Designing a minibinder against RatA

How can a small helical protein hold on to a surface where leucines, prolines and aromatic rings lie among charged side chains and exposed backbone? It has to cover nonpolar groups without stranding polar ones away from water. That is the problem at this site on the bacterial ribosome association toxin RatA, which spans strands, loops and helix.

The target sequence is: MRFVKESVIEASAETVFGFHESPDAFERLQPPWQETQIVQPPTSLEVGTRVILKAKLGPLWQTIVAEHVAYEPGRMFADRMVKGPFPKWFHKHIVTPQGPDKCILTDDIEYELPLGALGRFFGGWFARASLERLFEFRHRVTREACEARGKGESGERRASTN

The starting binder, 88 residues long, is: NDAEKLAILVRVVLVLAAKLAKAENGEEDFTEELESYLDVDFDLDEVEDWLEEQYEEFSEQGGEVAEFALYLIMMAAPLLRALRRAQQ

Here is the predicted structure of the unmutated complex.
Amino acid sequence: MRFVKESVIEASAETVFGFHESPDAFERLQPPWQETQIVQPPTSLEVGTRVILKAKLGPLWQTIVAEHVAYEPGRMFADRMVKGPFPKWFHKHIVTPQGPDKCILTDDIEYELPLGALGRFFGGWFARASLERLFEFRHRVTREACEARGKGESGERRASTN
Amino acid sequence: NDAEKLAILVRVVLVLAAKLAKAENGEEDFTEELESYLDVDFDLDEVEDWLEEQYEEFSEQGGEVAEFALYLIMMAAPLLRALRRAQQ
């Protein structure tokens, strides 16, 4: 199964990728509608970096372990799920320049549900809907963080010239 | 919504079944898929309270979705009781 979310961001690819490299990005990208505990945050985007979190689903706490498996500075990083609800999960985070002040943010996920055909029957709609909601939120947070930085505040610069 | 609650109910049943199987059989030759269900934590009282809440909600609803949800709750309850006994 495959999920793809793309958004045009009115900021440079460098700014958008740099946001994902920032120490607080992972926490800011966690969905507010789902209780999570970050056990081990990412220390970098580099290959071999592990992330450990627990996510609440009803009365259950699901442990999720992700590992970074590809890294192209300024362009892409990818992770796989070592432990979690998906037996297959390969997530590419791609930033594509569209000139100096614009880029495309792409989240491209290959995944499988547990229990094969039964998993697709019972969980397929829920999984796809959850991913759509999550990445709509994540792209919005990224846009808000990066477009404010990329444009700068005219008032601040005018005030600082004196 | 009802579809989200059904998905959670299915996962509750599978998690309880996996935990009980581990408690009765020890930690031998589990598949990777079963291990993912074992990597789930919960409070037995919280699960019980949550299942009771779902039972009350779906009992008033009627229809095929509610019937399936009540069936899943009916499967989960004895697994929960067995697991509680195994931990005492």
């Amino acid at each position: 199964m495959r999920f793809v979310k793309e958004s045009v961001i009115e900021a440079s690819a460098e700014t958008v990728f740099g946001f994902h490299e920032s120490p607080d990005a992972f926490e800011r990208l966690q969905p507010p509608w789902q209780e999570t505990q970050i056990v081990q945050p990412p220390t970098s985007l580099e290959v071999g970096t592990r992330v450990i979190l627990k996510a609440k689903l009803g009365p259950l706490w699901q442990t999720i372990v992700a590992e970074h498996v590809a890294y192209e500075p300024g362009r892409m990083f990818a992770d796989r799920m070592v432990k979690g609800p998906f037996p297959k999960w390969f997530h590419k985070h791609i930033v594509t320049p569209q000139g100096p002040d614009k880029c495309i943010l792409t989240d491209d996920i290959e995944y499988e549900l547990p229990l094969g055909a039964l998993g697709r029957f019972f969980g397929g709609w829920f999984a796809r809907a959850s991913l759509e909601r999550l990445f709509e939120f994540r792209h919005r947070v990224t846009r808000e963080a990066c477009e404010a930085r990329g444009k700068g505040e005219s008032g601040e610069r005018r005030a600082s010239t004196n | 919504n009802d579809a989200e609650k059904l998905a959670i109910l299915v996962r509750v049943v599978l998690v309880l079944a996996a935990k009980l199987a581990k408690a009765e059989n020890g930690e031998e030759d589990f598949t990777e898929e079963l291990e993912s269900y074992l990597d789930v934590d919960f409070d037995l009282d919280e699960v019980e309270d949550w299942l009771e809440e779902q039972y009350e909600e779906f009992s008033e609803q009627g229809g095929e979705v509610a019937e399936f949800a009540l069936y899943l709750i009916m499967m989960a309850a004895p697994l929960l009781r067995a697991l509680r006994r195994a931990q005492q």

All structures and outcomes here are computed, with each verdict resting on a modelled interface instead of an experiment. Each step makes one or more swaps in the working design, the best binder so far, and is compared with it.

Step 1, V40M, is predicted to weaken binding. In the binder loop after helix 2, V40 rests against target L60. Methionine keeps that contact and reaches target Q62, and new contacts appear elsewhere. These gains do not explain the result, though a long, flexible chain may suit the loop less well than compact valine.

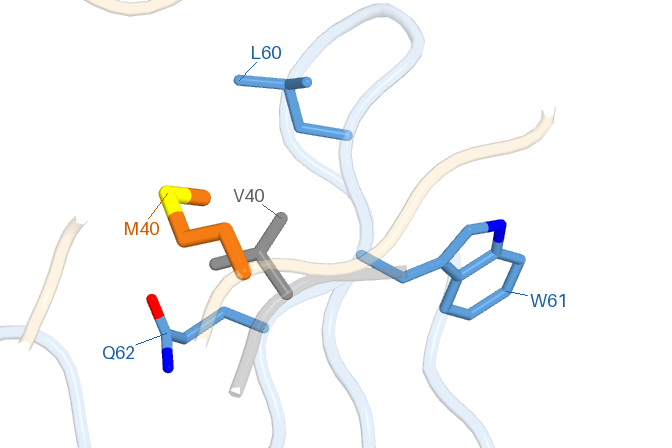
V40M is shown near target L60, W61 and Q62, with the old side chain gray, the new one orange and target residues blue. Only one of the repeated predictions is pictured each time, with dashes for its possible hydrogen bonds; the text follows the consensus of the predictions, so the two can differ.

In step 2, D39Q is predicted to be tolerated, with no real gain. Either residue in binder helix 2 lies against target K83. The variant loses a backbone hydrogen bond to target T63, perhaps offset by new contacts elsewhere with target W125 and L115. The working design keeps D39.

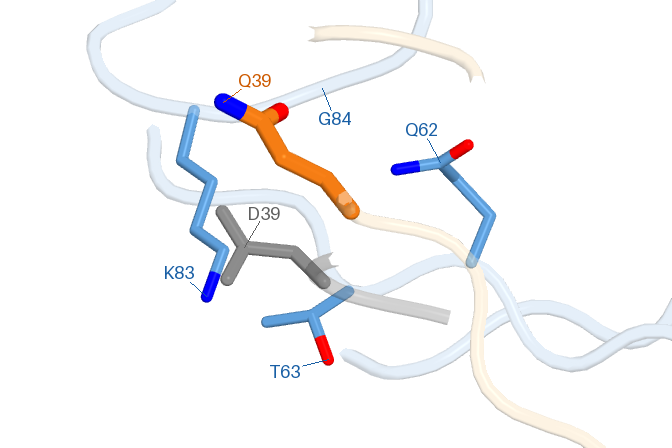
D39Q is shown with target Q62, T63, K83 and G84.

Step 3, S36D/W50T, is computed to be unfavorable. In helix 2, aspartate settles against target G84, which serine only grazes. In helix 3, tryptophan covers target G58 and P59, whereas threonine reaches only P59. Losing the broad ring or adding the charge could be responsible, and neither swap is kept.

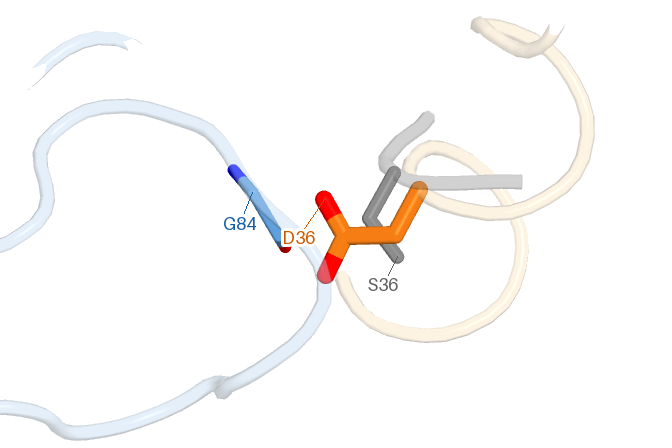
S36D is shown beside target G84.

Step 4 makes V15Y, which is predicted to be damaging. This helix 1 valine just brushes target L60. Tyrosine leans on it and hydrogen bonds to target Q62, but binder R11 shifts from target L60 to L57. The larger ring may win its contacts at a neighbor's expense.

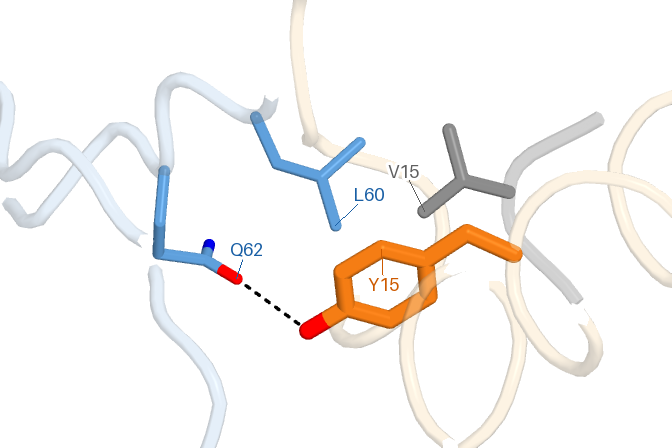
V15Y is shown with target L60 and Q62.

Step 5, S36I, is predicted to strengthen binding. The small serine in helix 2 only skims target Q62 and G84, while isoleucine fits against target P85 and P87. Proline rings offer hydrocarbon surface, so covering them with a nonpolar side chain plausibly accounts for the gain. S36I joins the working design.

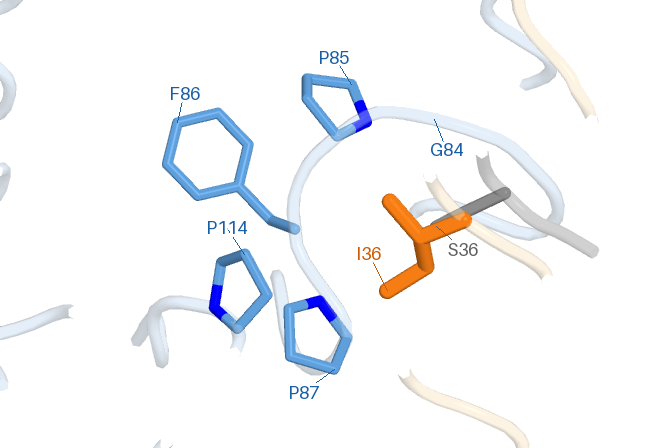
S36I is shown among target G84, P85, F86, P87 and P114.

For step 6, D41E is computed to be neutral. Both loop residues make a backbone hydrogen bond with target W61, and the longer glutamate adds a salt bridge to target K54. Exposed ion pairs compete with water, which may be why this one brings no clear benefit. D41 stays.

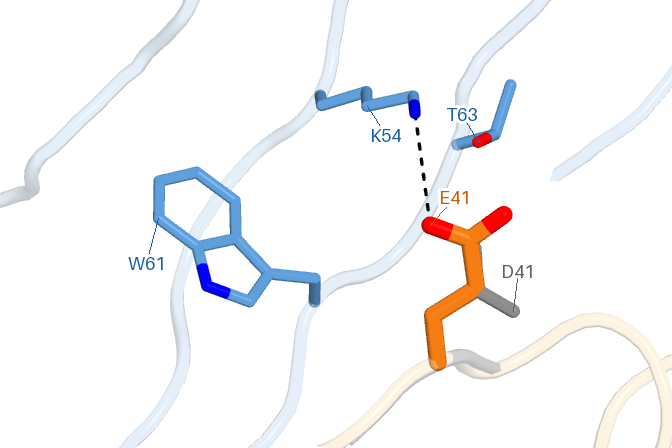
D41E is shown with target K54, W61 and T63.

Step 7, V15E, is predicted to weaken binding sharply. In the current working design, V15 sits against target L60, and glutamate all but loses that contact. A carboxylate is probably a poor neighbor for leucine. Gains elsewhere, including a salt bridge from binder E4 to target R133, do not compensate.

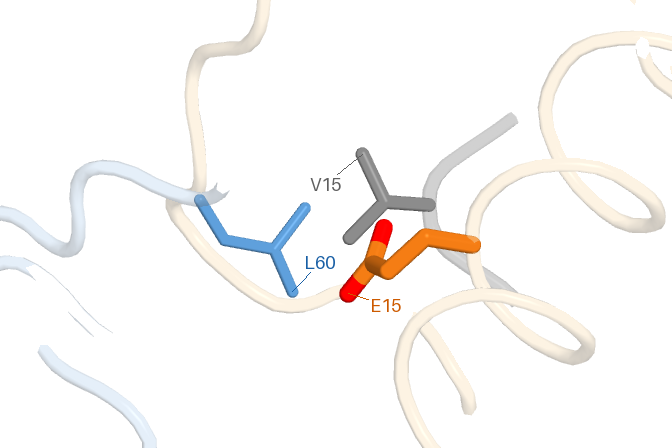
V15E is shown next to target L60.

The pair in step 8, D41N/F42W, is computed to be strongly unfavorable. Asparagine preserves the loop's backbone bond to target W61, and tryptophan, like phenylalanine, meets target L60. Binder V15, however, loses its contact with that leucine. Crowding by the larger ring is one possibility, but removing the negative charge may also matter.

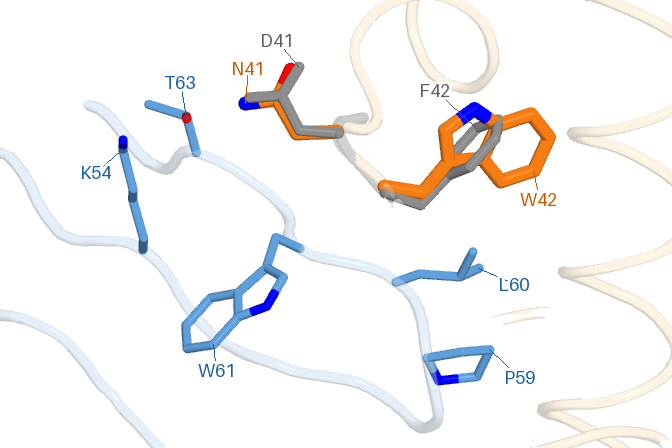
D41N/F42W is shown with target K54, P59, L60, W61 and T63.

Step 9 brings E33D/E35Q, both in helix 2, and is predicted to be advantageous. Like glutamate, D33 touches target L115 and hydrogen bonds to its backbone, but it also meets target P114. Position 35 has no lasting target contact either way. The shorter acid may fit this target loop more snugly, although the swaps' effects cannot be separated. Both are carried forward.

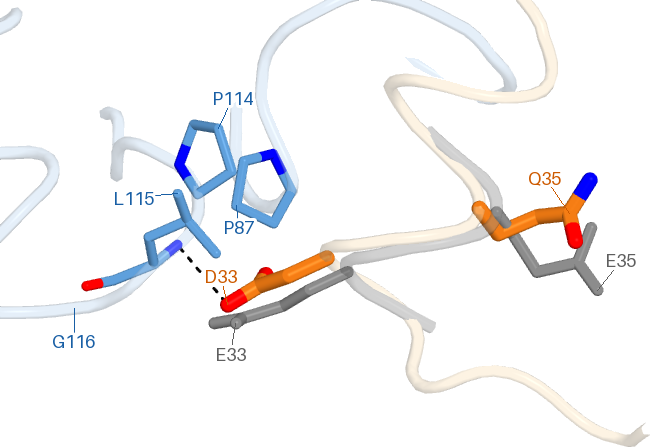
E33D/E35Q is shown with target P87, P114, L115 and G116.

In step 10, N25G is predicted to leave binding about unchanged. This helix 1 position makes no consistent contact with RatA before or after, which probably explains its indifference. The swap is not adopted.

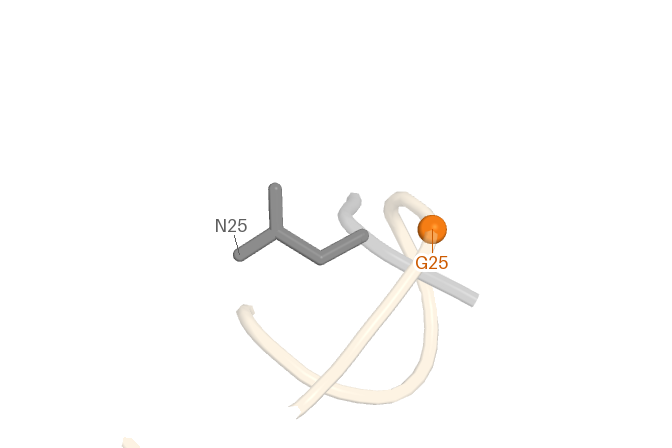
N25G is shown with no target residue near enough to draw.

Step 11, V40K/D41E, is predicted to be severely damaging. In the working design, these loop residues touch target L60 and bond to the backbone of target W61. The variant cannot be placed reliably, so its contacts are unknown. Since D41E alone is tolerated in step 6, suspicion falls on the lysine, which would put a charge beside the target leucine.

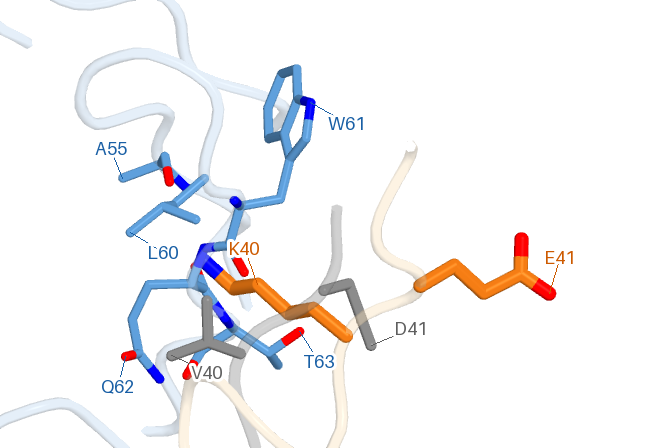
V40K/D41E is laid onto the earlier design's pose, beside target A55, L60, W61, Q62 and T63.

E28Q, in step 12, is predicted to be tolerated. Neither side chain at this binder loop position steadily engages the target, so the lost charge seems to matter little. The working design retains E28.

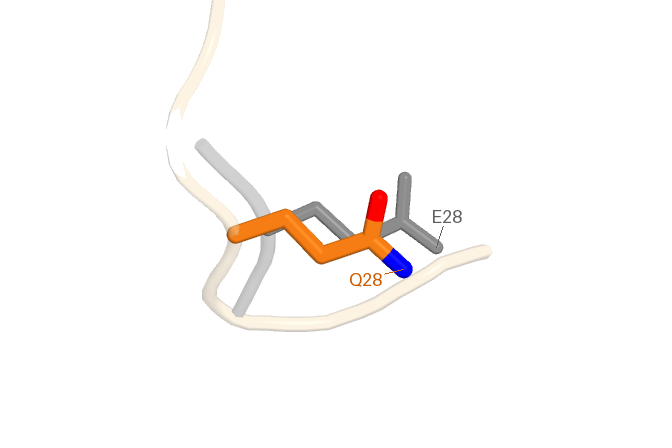
E28Q is shown with no target residue within drawing range.

Step 13, D33E/Y37A, is computed to be unfavorable. Glutamate keeps the contacts of D33, but alanine gives up the helix 2 tyrosine's hold on target P114 and L115. Binder L14 also parts from target L115, and binder E46 from target P59, while binder E32 gains target P87. The missing ring is a likely cause, though it is not tested alone.

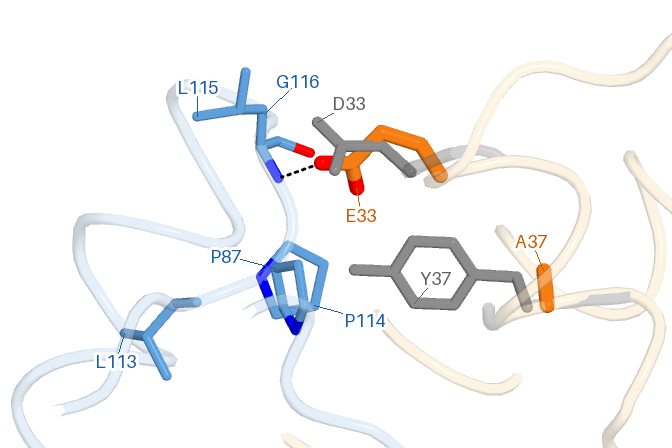
D33E/Y37A is shown with target P87 and L113 through G116.

In step 14, E4K/L14K in helix 1 is predicted to weaken binding greatly. K4 still lies against target F126 but brings a positive charge near target R133. K14 abandons leucine's contact with target L115 and scarcely reaches target L118 and G119. Repulsion and lost nonpolar contact may both contribute.

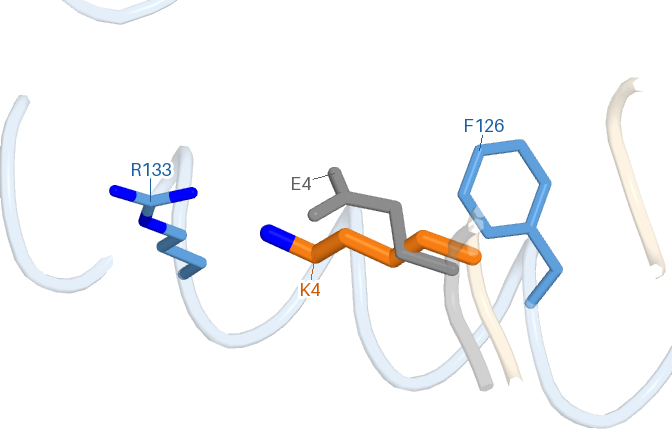
E4K is shown with target F126 and R133.

Step 15, D33Y/Y37K, is predicted to be highly damaging. Both positions let go of target P114 and L115, and the hydrogen bond to the L115 backbone disappears. Binder I36 also leaves target P85 and P87, while binder D39 trades target K83 for a backbone bond to target T63. Together, the swaps appear to unseat much of helix 2.

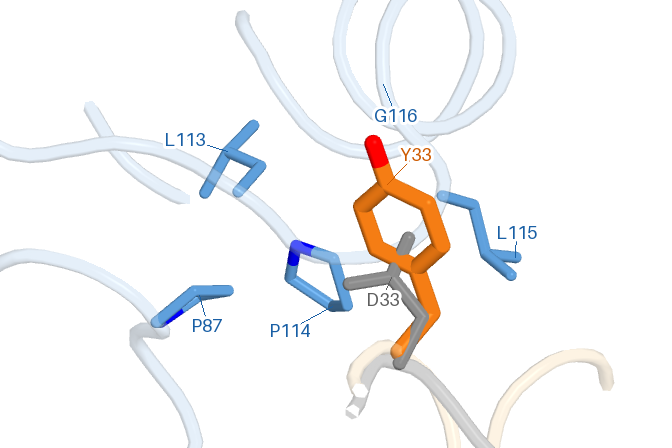
D33Y is shown with target P87 and L113 through G116.

Step 16 makes Y37H/F42W, which is computed to be very unfavorable. The smaller, more polar histidine hardly reaches target P114 and L115, which tyrosine covers. Tryptophan retains the contact with target L60, but binder E46 loses target P59. F42W also features in the large setback of step 8, making it suspect, yet it is never tested alone.

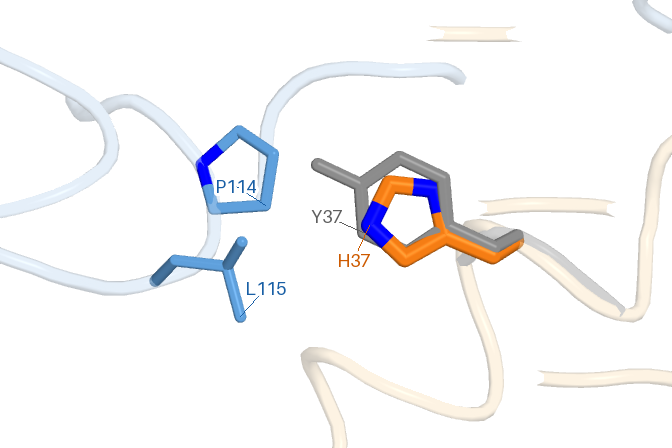
Y37H is shown with target P114 and L115.

The best design overall is the one from step 9, carrying E33D/E35Q/S36I, and it is predicted to bind far better than the starting binder.

Its sequence is: NDAEKLAILVRVVLVLAAKLAKAENGEEDFTEDLQIYLDVDFDLDEVEDWLEEQYEEFSEQGGEVAEFALYLIMMAAPLLRALRRAQQ

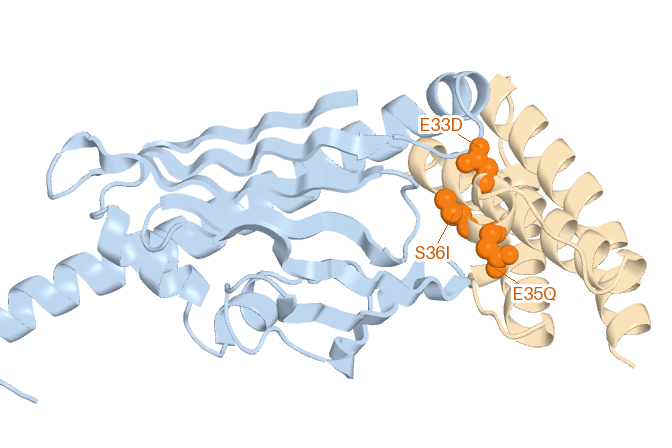
The whole final complex is shown with the target pale blue, the binder pale orange and side chains that differ from the start as orange spheres.

The predictions favor a binder that surrounds target L60 with nonpolar side chains of moderate size: V12, V15, V40 and F42. Valine fares better than tyrosine or glutamate at 15, and better than methionine at 40. Nearby, binder I8, V47 and W50 cover target L57 through P59. Polar links run from binder R11 to target Q62, from binder E46 to target K56, and from the backbone of binder position 41, where either acid serves, to target W61.

At the target's proline-bearing loops, the favored arrangement has nonpolar binder I36 against target P85 and P87, with binder L14, aromatic Y37 and the short hydrogen bond acceptor D33 gathered around target P114 and L115. Binder A3, E4 and A7 meet the target's W125 and F126 patch. Apart from I36, these preferences rest on paired swaps or modelled contacts alone.

The predictions argue against putting charge beside target L60 or L115, enlarging the residues around L60, or giving up the binder rings at 37 and 50. A positive charge near target R133 is also suspect. Extra contacts alone are a poor guide, since several variants add them with no predicted benefit.